Student: The target is a TerB family tellurite resistance protein from Myxococcia: MLDQLDRRDRLRLVEFVCSFAWADLEVKPEERVFISRLISRLELDEEENLKVQQWLDRPPSLDGLDPISIPPAHRRIFLEEIEGLIESDGEVSEEERDSLEIFKQLLGD

The starting antibody Fv, with heavy (HC) and light (LC) chains each numbered sequentially, is: VH: EVQLQQSGTVLARPGASVKMSCEASGYTFTTREIHWLKKRPGQGLEWIGTINPRKGETSYNQRFKGKAKLTAVTSTSTAYMELSSLTNEDSAVYYCTRDVGFDGYLTLLAYWGQGTTLTVSS VL: DIQMTQTTSSLSASLGDRVTISCRASQDIGYYLTWYQQKPDGTVKLLIYYASFLYSGVPSRFSGSGSGTDYSLTISNLEQEDVANYFCQQSRSLPWTFGGGTKLEIK

Here is the predicted structure of the unmutated complex.
């Protein structure tokens, strides 16, 4: 599943996941653990990991972060990882749910 | 139910300052930004600025920098806007809003206060 | 700043009509356009986001279209509760900017 993504798509996946972690204006410890495991599963290199650490300190830049730009073949993978992030602390906030529903609508889900 | 309740109509003299409020309910105040807008008759809305209530961080439209000051008090779930050095051009209806969305350029203004009317008598 | 223009400031139509409200941006905004409805009592509702996506709870007789610099809101089967001011907003870049609005009345 994740191994079907090229390096650009892997980094873009983490960018979306970090954006959702900021949905309630903070990144929770459980979300940081989830993202750390995702970095490992995607086999990100040192330079890519430094970018992710920046996104954990400040939300990712909004330029070009467009759900419609995700290739249709990858959209299920992106949605599954975002759902995993949101559920990582056992509670889904109303704000996270709202963000997820908008994301799903843009993807055609 | 998400609600934003704004303070009442303000009558002010030129040169004065005014502080208006936006009390949030129906959600956790610190999880979403509050945006402030200005509406003058015959003109479109203008974005004044945004406050992150968790950290108190603000961003302003350059045209309102020095005119508007945004603050938030988390214990009362209330955002505030102070307008200083008032002139007739500050006479307007002012709205607070809360977004829904997952990133900044899909920040969608889904919840609006009822508006606060400011009249500056010359 | 990106300027948003709604050239029609008011529009009168009959119940059951189909009306189209236009919004033009001064530069390409890449579908980052939102439509709002402000009722006469002052309440504001989000109708359409990303140019064409219906916000939750909005009747399907509302639809949005457009690309680049030219966007439209269409209201089919016009109803009395559609009497309102309709305005667009771009979210492509800060500062967010808004159209001047189009007031819709039912005759």
């Amino acid at each position: 599943m994740l191994d079907q993504l090229d390096r650009r798509d892997r980094l873009r996946l983490v960018e979306f996941v970090c954006s959702f972690a900021w949905a309630d204006l903070e990144v929770k410890p459980e979300e940081r653990v989830f993202i750390s495991r995702l970095i490992s599963r995607l086999e990100l290199d040192e330079e890519e990991n430094l970018k992710v650490q920046q996104w954990l300190d400040r939300p990712p830049s909004l330029d070009g972060l467009d759900p419609i730009s995700i290739p249709p073949a990858h959209r299920r993978i992106f949605l599954e990882e975002i759902e995993g992030l949101i559920e990582s602390d056992g509670e889904v906030s109303e704000e996270e749910r709202d963000s997820l529903e908008i994301f799903k609508q843009l993807l055609g889900d | 139910e998400v609600q934003l309740q704004q303070s009442g109509t303000v009558l002010a003299r030129p040169g004065a300052s005014v502080k208006m409020s936006c009390e949030a309910s129906g959600y956790t105040f610190t999880t979403r930004e509050i945006h402030w807008l200005k509406k003058r008759p015959g003109q479109g809305l203008e974005w004044i600025g945004t406050i992150n209530p968790r950290k108190g961080e603000t961003s302003y439209n350059q045209r309102f920098k020095g005119k508007a000051k945004l603050t938030a008090v988390t214990s009362t779930s209330t955002a505030y806007m102070e307008l200083s050095s008032l002139t007739n051009e500050d006479s307007a209806v002012y709205y607070c809003t809360r977004d829904v969305g997952f990133d900044g350029y899909l920040t969608l203004l889904a919840y609006w206060g009822q508006g606060t009317t400011l009249t500056v008598s010359s | 700043d990106i300027q948003m223009t709604q050239t029609t400031s008011s529009l009168s139509a009959s119940l059951g009509d189909r009306v189209t409200i236009s919004c033009r941006a001064s530069q390409d905004i890449g579908y980052y356009l939102t439509w709002y409805q402000q009722k006469p009592d002052g309440t504001v509702k989000l109708l359409i986001y990303y140019a064409s996506f219906l916000y939750s709870g909005v009747p399907s007789r509302f639809s949005g279209s457009g690309s680049g610099t030219d966007y439209s809101l269409t209201i089919s089967n016009l109803e009395q509760e559609d009497v309102a001011n309709y305005f667009c907003q771009q979210s492509r870049s800060l500062p967010w900017t808004f159209g001047g609005g189009t007031k819709l009345e039912i005759k």

Tutor: All structures here are predicted, and all effects on binding are judged from those models rather than measured.

Student: The first trial combines HC Val100Phe, HC Gly104Ser and LC Tyr50His. What happens?

Tutor: It ranks far worse, so the start remains the reference. There, HC Val100 rests against target Ile102, and LC Tyr50 hydrogen-bonds to target Asp66 while touching Ile68 and Leu106. The variant has no reliable docking, leaving the cause unclear.

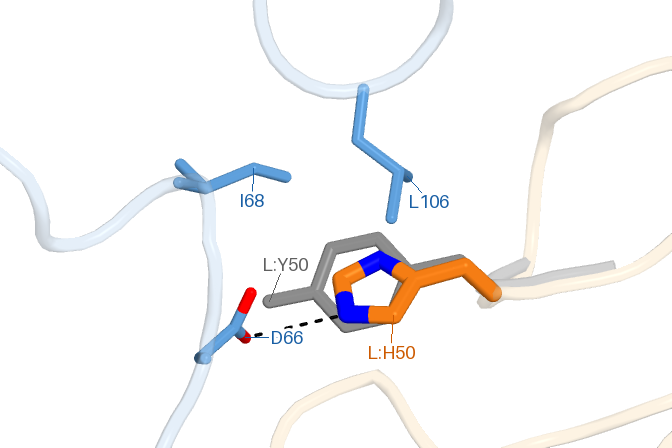
LC Tyr50His near target Asp66, Ile68 and Leu106, with the old side chain gray, the new orange and the target blue. Dashes in these pictures mark polar contacts in a single prediction; only those that persist from model to model count as bonds in the text.

Student: What about HC Thr31Arg with LC Tyr49Phe?

Tutor: The pair outperforms the start in silico and becomes the reference. In CDR-H1, threonine's hydrogen bond to target Glu95 gives way to arginine's salt bridges with Asp24 and Glu95, a plausible charge match despite nearby target Lys28. LC framework position 49 loses its hydrogen bond to target Gln105 but packs against Ile102, Gln105 and Leu106. Either replacement could be responsible.

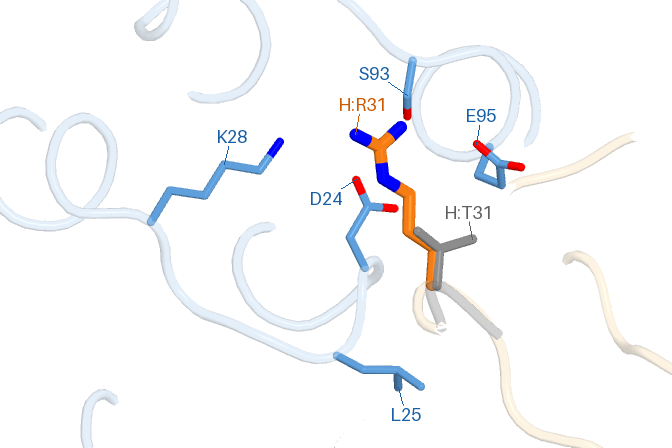
HC Thr31Arg beside target Asp24, Lys28 and Glu95.

Student: And HC Pro53Phe with HC Phe102Tyr?

Tutor: They underperform badly in silico, with no dependable model of the complex. HC Pro53 only grazes target Leu25, whereas HC Phe102 lies among target Phe20, Pro67, Ile102, Phe103 and Leu106. A hydroxyl may suit that nonpolar pocket poorly, or losing proline may disturb CDR-H2.

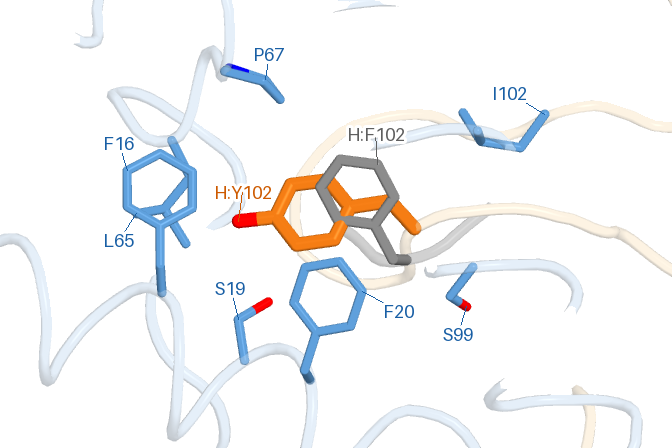
HC Phe102Tyr near target Phe20, Pro67 and Ile102.

Student: How do HC Phe102Lys and HC Asp103Phe fare?

Tutor: They are expected to enhance affinity, and both enter the reference. HC Lys102 makes no lasting contact, but HC Phe103, replacing a scarcely engaged aspartate, takes over packing against target Pro67, Ile102, Phe103 and Leu106. HC Gly104 also gains a backbone hydrogen bond to target Leu65. Shifting the ring along CDR-H3 may seat the loop better.

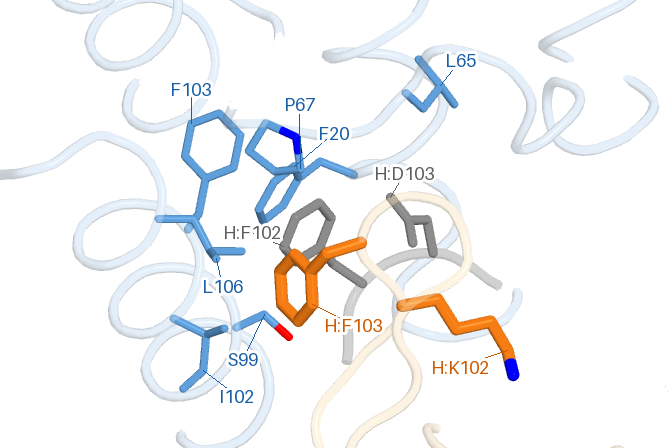
HC Asp103Phe and Phe102Lys near target Pro67, Ile102, Phe103 and Leu106.

Student: What comes of HC Gly104Arg with LC Tyr55Arg?

Tutor: This ranks worse than the reference. HC Arg104 keeps the backbone bond to target Leu65 and adds a salt bridge with Asp66. However, LC position 55 loses its packing on target Ile102, and HC Arg31 its salt bridge with Glu95. The losses may outweigh the gains.

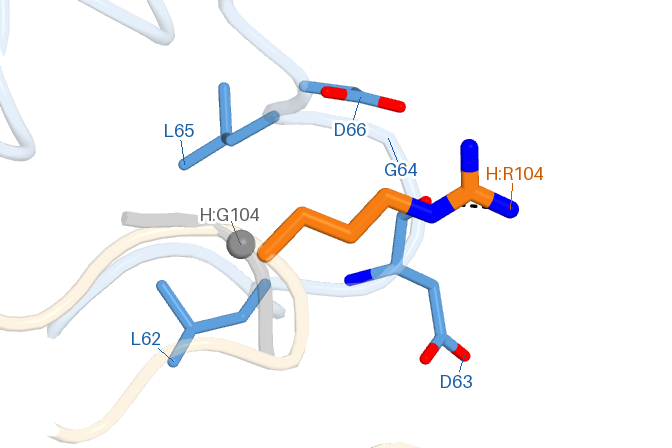
HC Gly104Arg beside target Asp63, Leu65 and Asp66.

Student: Suppose we take HC Arg32Leu and HC Gly104Ser?

Tutor: Predicted affinity drops sharply. HC Arg32 forms a salt bridge with target Asp24 and hydrogen bonds to Ser99 and the backbones of Ala23 and Glu95. Leucine's side chain can do none of that and merely touches Glu95. HC Ser104 meets target Leu62 but lacks the bond to Leu65, so both sites lose polar anchors.

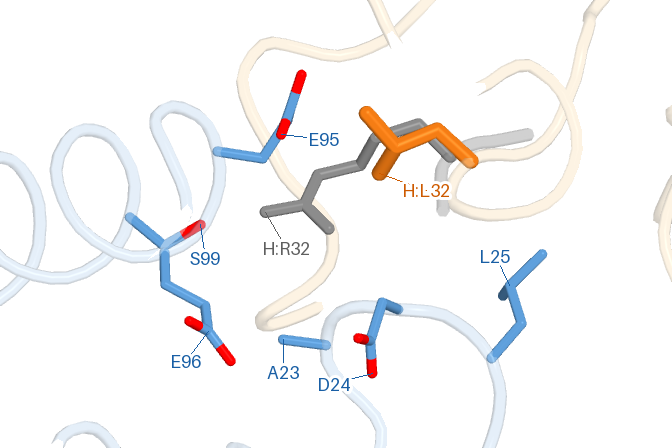
HC Arg32Leu near target Ala23, Asp24, Glu95 and Ser99.

Student: How about HC Gly104Ala, HC Leu108Phe and LC Tyr32Leu?

Tutor: Together they rank far worse. HC Ala104 loses the backbone bond to target Leu65, and LC Leu32 cannot replace tyrosine's hydrogen bond to Asp66. HC Phe108 simply contacts target Ile102, as leucine does. The lost bonds are likelier explanations, though neither is isolated.

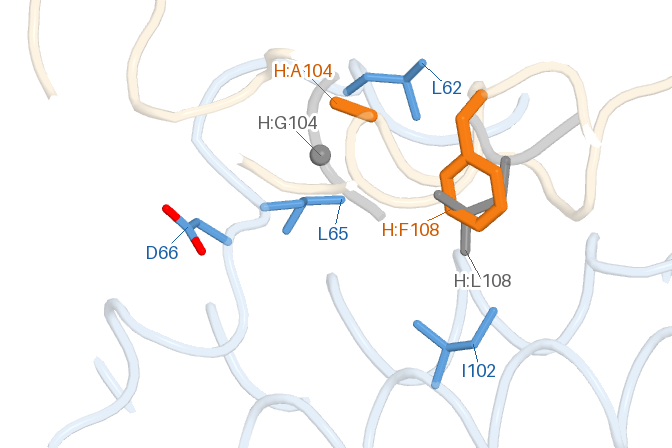
HC Gly104Ala and Leu108Phe with target Leu62, Leu65 and Ile102.

Student: What do HC Arg31Ser and LC Tyr32His do?

Tutor: They are expected to reduce affinity. HC Ser31 still touches target Asp24 but has no charge to pair with it or Glu95, and neighboring HC Arg32 loses its salt bridge too. LC His32, shorter than tyrosine, only brushes target Asp66. The hold on both acidic patches appears to loosen.

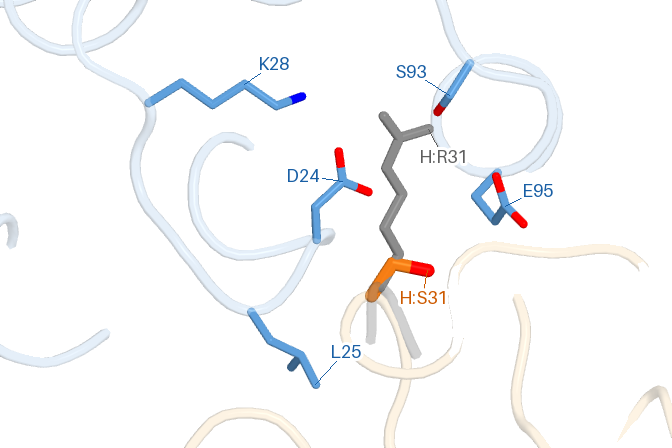
HC Arg31Ser near target Asp24 and Glu95.

Student: And HC Tyr105Leu, HC Tyr111Trp and LC Leu54Thr?

Tutor: This set ranks better and is carried forward as the reference. HC Leu105 retains tyrosine's packing against target Leu62 and Asp63, trading a hydrogen bond to Asp63 for one from its backbone to Asp66. HC position 111 still hardly reaches target Asp98, and LC position 54 keeps its backbone bond to Gln105. A better fit at HC position 105 is plausible but unproven.

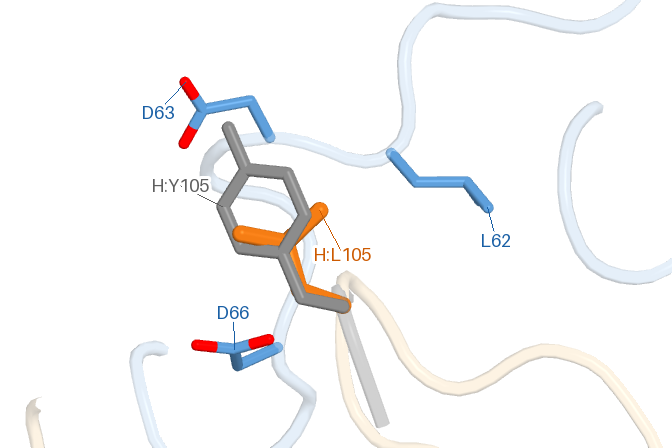
HC Tyr105Leu beside target Leu62, Asp63 and Asp66.

Student: What follows from HC Arg54Lys with HC Phe103Gly?

Tutor: The design underperforms heavily in silico. HC Lys54 preserves the salt bridge with target Glu26, though not the packing against Leu25. Glycine removes the ring lying against target Pro67, Ile102, Phe103 and Leu106, and emptying that pocket is probably the greater cost.

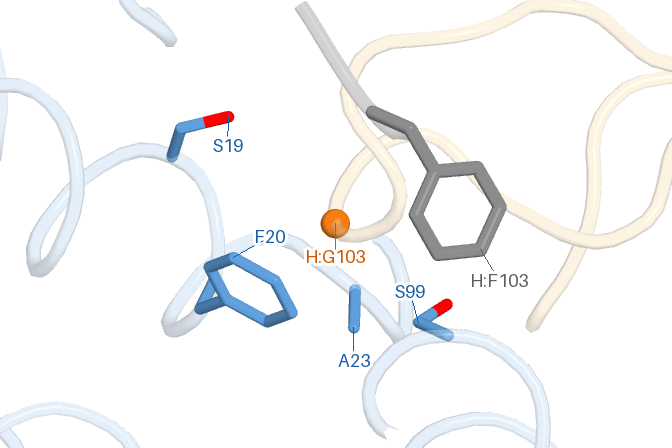
HC Phe103Gly near target Ser19, Phe20, Ala23 and Ser99, with the old binder overlaid on the new pose.

Student: What about HC Gly104Arg paired with HC Leu106Ile?

Tutor: It ranks far below the reference. HC Ile106 keeps contact with target Leu106 and adds Pro67, but arginine here packs only against Leu62, without the bond to Leu65. Every variant replacing HC Gly104 so far does worse, suggesting the loop prefers glycine's flexibility, although other replacements always accompany it.

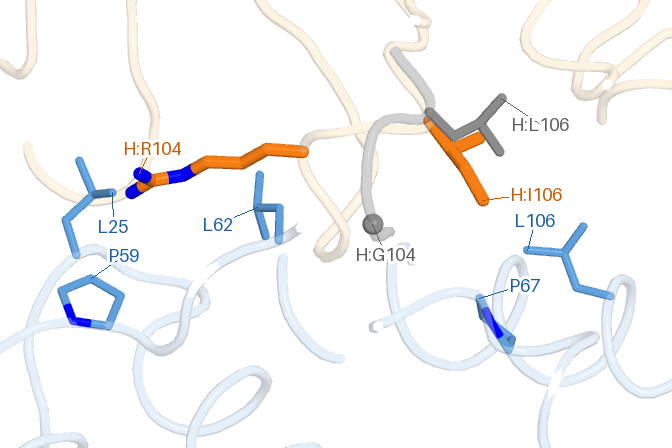
HC Gly104Arg and Leu106Ile near target Leu62, Pro67 and Leu106, with the old binder superimposed on the new pose.

Student: How do HC Arg31Lys, HC Phe103Leu and LC Phe49Leu compare?

Tutor: A large loss of affinity is predicted, and no trustworthy pose emerges. The replacements look conservative, but they alter the partner of target Asp24 and Glu95 while removing the rings that lie against target Ile102 and Leu106. Their separate costs are unknown.

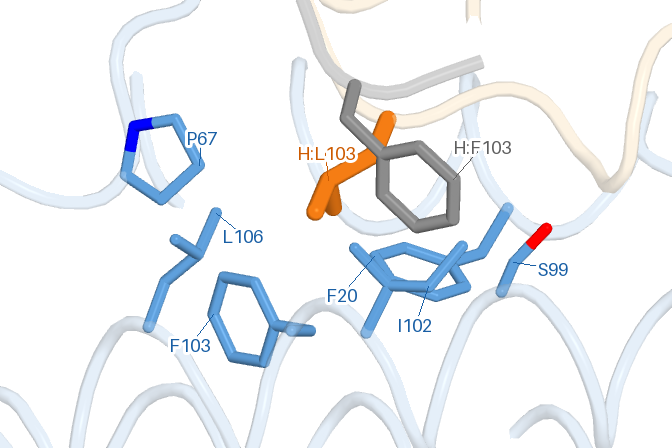
HC Phe103Leu near target Pro67, Ile102, Phe103 and Leu106.

Student: And HC Gly101Pro with HC Phe103Leu?

Tutor: That underperforms the reference in silico. Proline packs against target Ala23, Glu95 and Ser99, where glycine only skims Ser99. Leucine shifts toward target Phe16 and Phe20, giving up Ile102 and Leu106, while HC Arg32 loses its salt bridge with Asp24. The new packing apparently fails to compensate.

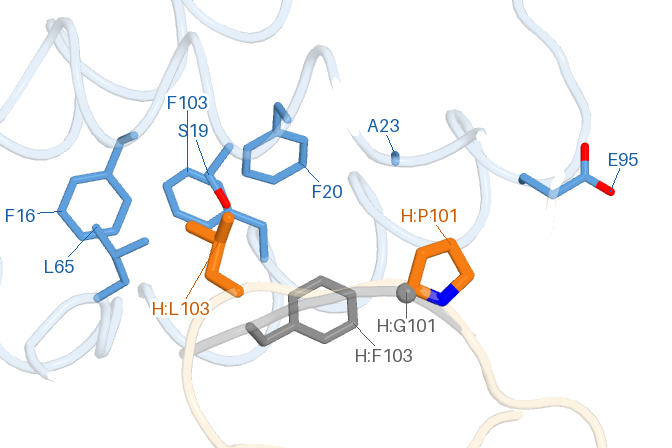
HC Phe103Leu and Gly101Pro among target Phe16, Phe20, Ala23 and Glu95.

Student: Where do HC Glu33Tyr and HC Leu105Lys leave us?

Tutor: With a much worse ranking. HC position 33 touches target Leu25 either way. HC Lys105 keeps the backbone bond to target Asp66 and bonds to Asp63's backbone, but leaves Leu62 and forms no salt bridge. These modest changes don't readily explain so large a drop.

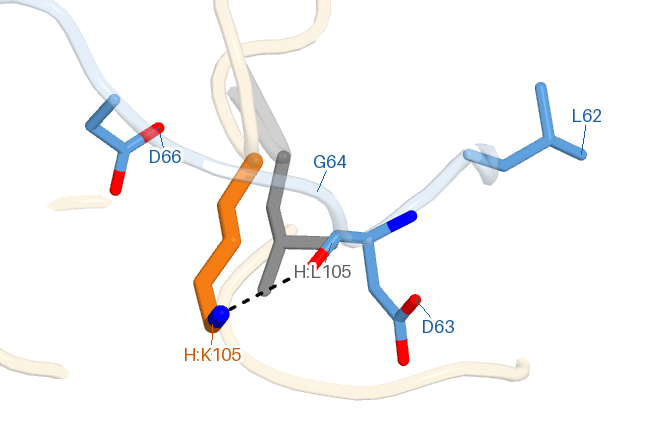
HC Leu105Lys beside target Leu62, Asp63 and Asp66.

Student: What happens with HC Tyr27Phe and HC Arg54Lys?

Tutor: The ranking is essentially unchanged, and the reference stays. Phenylalanine packs against target Glu95 like tyrosine, and lysine maintains both the Leu25 contact and the Glu26 salt bridge. This tolerance points to HC Phe103Gly as the main problem when it accompanies HC Arg54Lys.

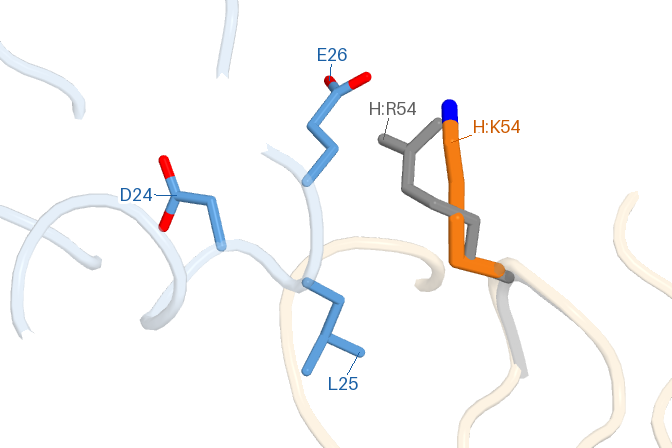
HC Arg54Lys near target Leu25 and Glu26.

Student: And HC Arg31Ser with LC Tyr32Trp?

Tutor: They are expected to reduce affinity greatly. Serine again forfeits the salt bridges to target Asp24 and Glu95, and HC Tyr27 and Thr28 also let go of Glu95. Tryptophan touches target Asp66 without tyrosine's hydrogen bond. Both pairings with HC Arg31Ser also alter LC Tyr32, so their effects remain entangled.

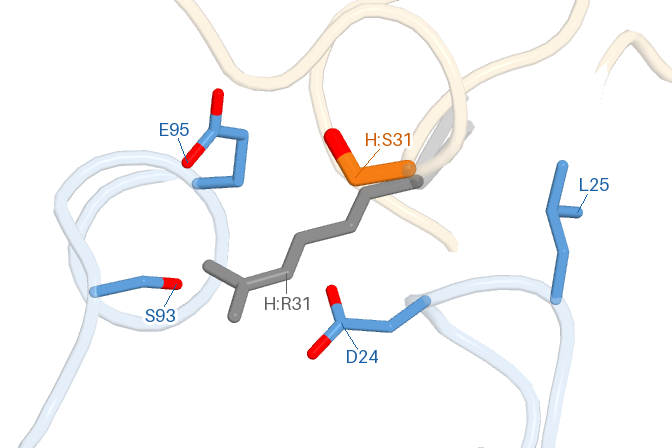
HC Arg31Ser beside target Asp24, Leu25 and Glu95.

Student: Which design is best overall?

Tutor: The reference from the ninth trial, which ranks far better than the start and has a confidently predicted interface. It carries HC Thr31Arg, Phe102Lys, Asp103Phe, Tyr105Leu and Tyr111Trp, plus LC Tyr49Phe and Leu54Thr.

Its sequence is: VH: EVQLQQSGTVLARPGASVKMSCEASGYTFTRREIHWLKKRPGQGLEWIGTINPRKGETSYNQRFKGKAKLTAVTSTSTAYMELSSLTNEDSAVYYCTRDVGKFGLLTLLAWWGQGTTLTVSS VL: DIQMTQTTSSLSASLGDRVTISCRASQDIGYYLTWYQQKPDGTVKLLIFYASFTYSGVPSRFSGSGSGTDYSLTISNLEQEDVANYFCQQSRSLPWTFGGGTKLEIK

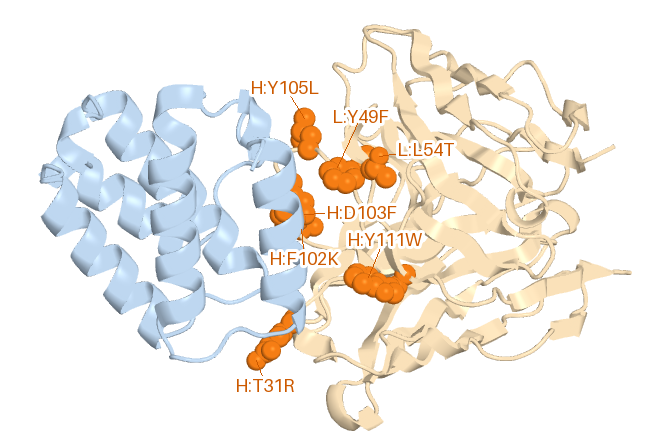
The whole final complex, with the target pale blue, the binder pale orange and side chains differing from the start as orange spheres.

Student: So what does this target want from a binder?

Tutor: The predictions favor positive charge facing its acidic residues: arginines at HC positions 31 and 32 for target Asp24 and Glu95, and arginine or lysine at HC position 54 for Glu26. They favor phenylalanine at HC position 103 in the pocket of target Pro67, Ile102, Phe103 and Leu106, with aromatic LC residues 49, 50, 53 and 55 covering the adjoining nonpolar surface. Along the target's loop from Leu62 to Asp66, they favor backbone bonds from HC Gly104 and Leu105, and a hydrogen bond from LC Tyr32.

With the caveat that replacements always come in groups, the models argue against removing the CDR-H1 charges, shrinking HC Phe103, adding a side chain at HC Gly104 or replacing LC Tyr32.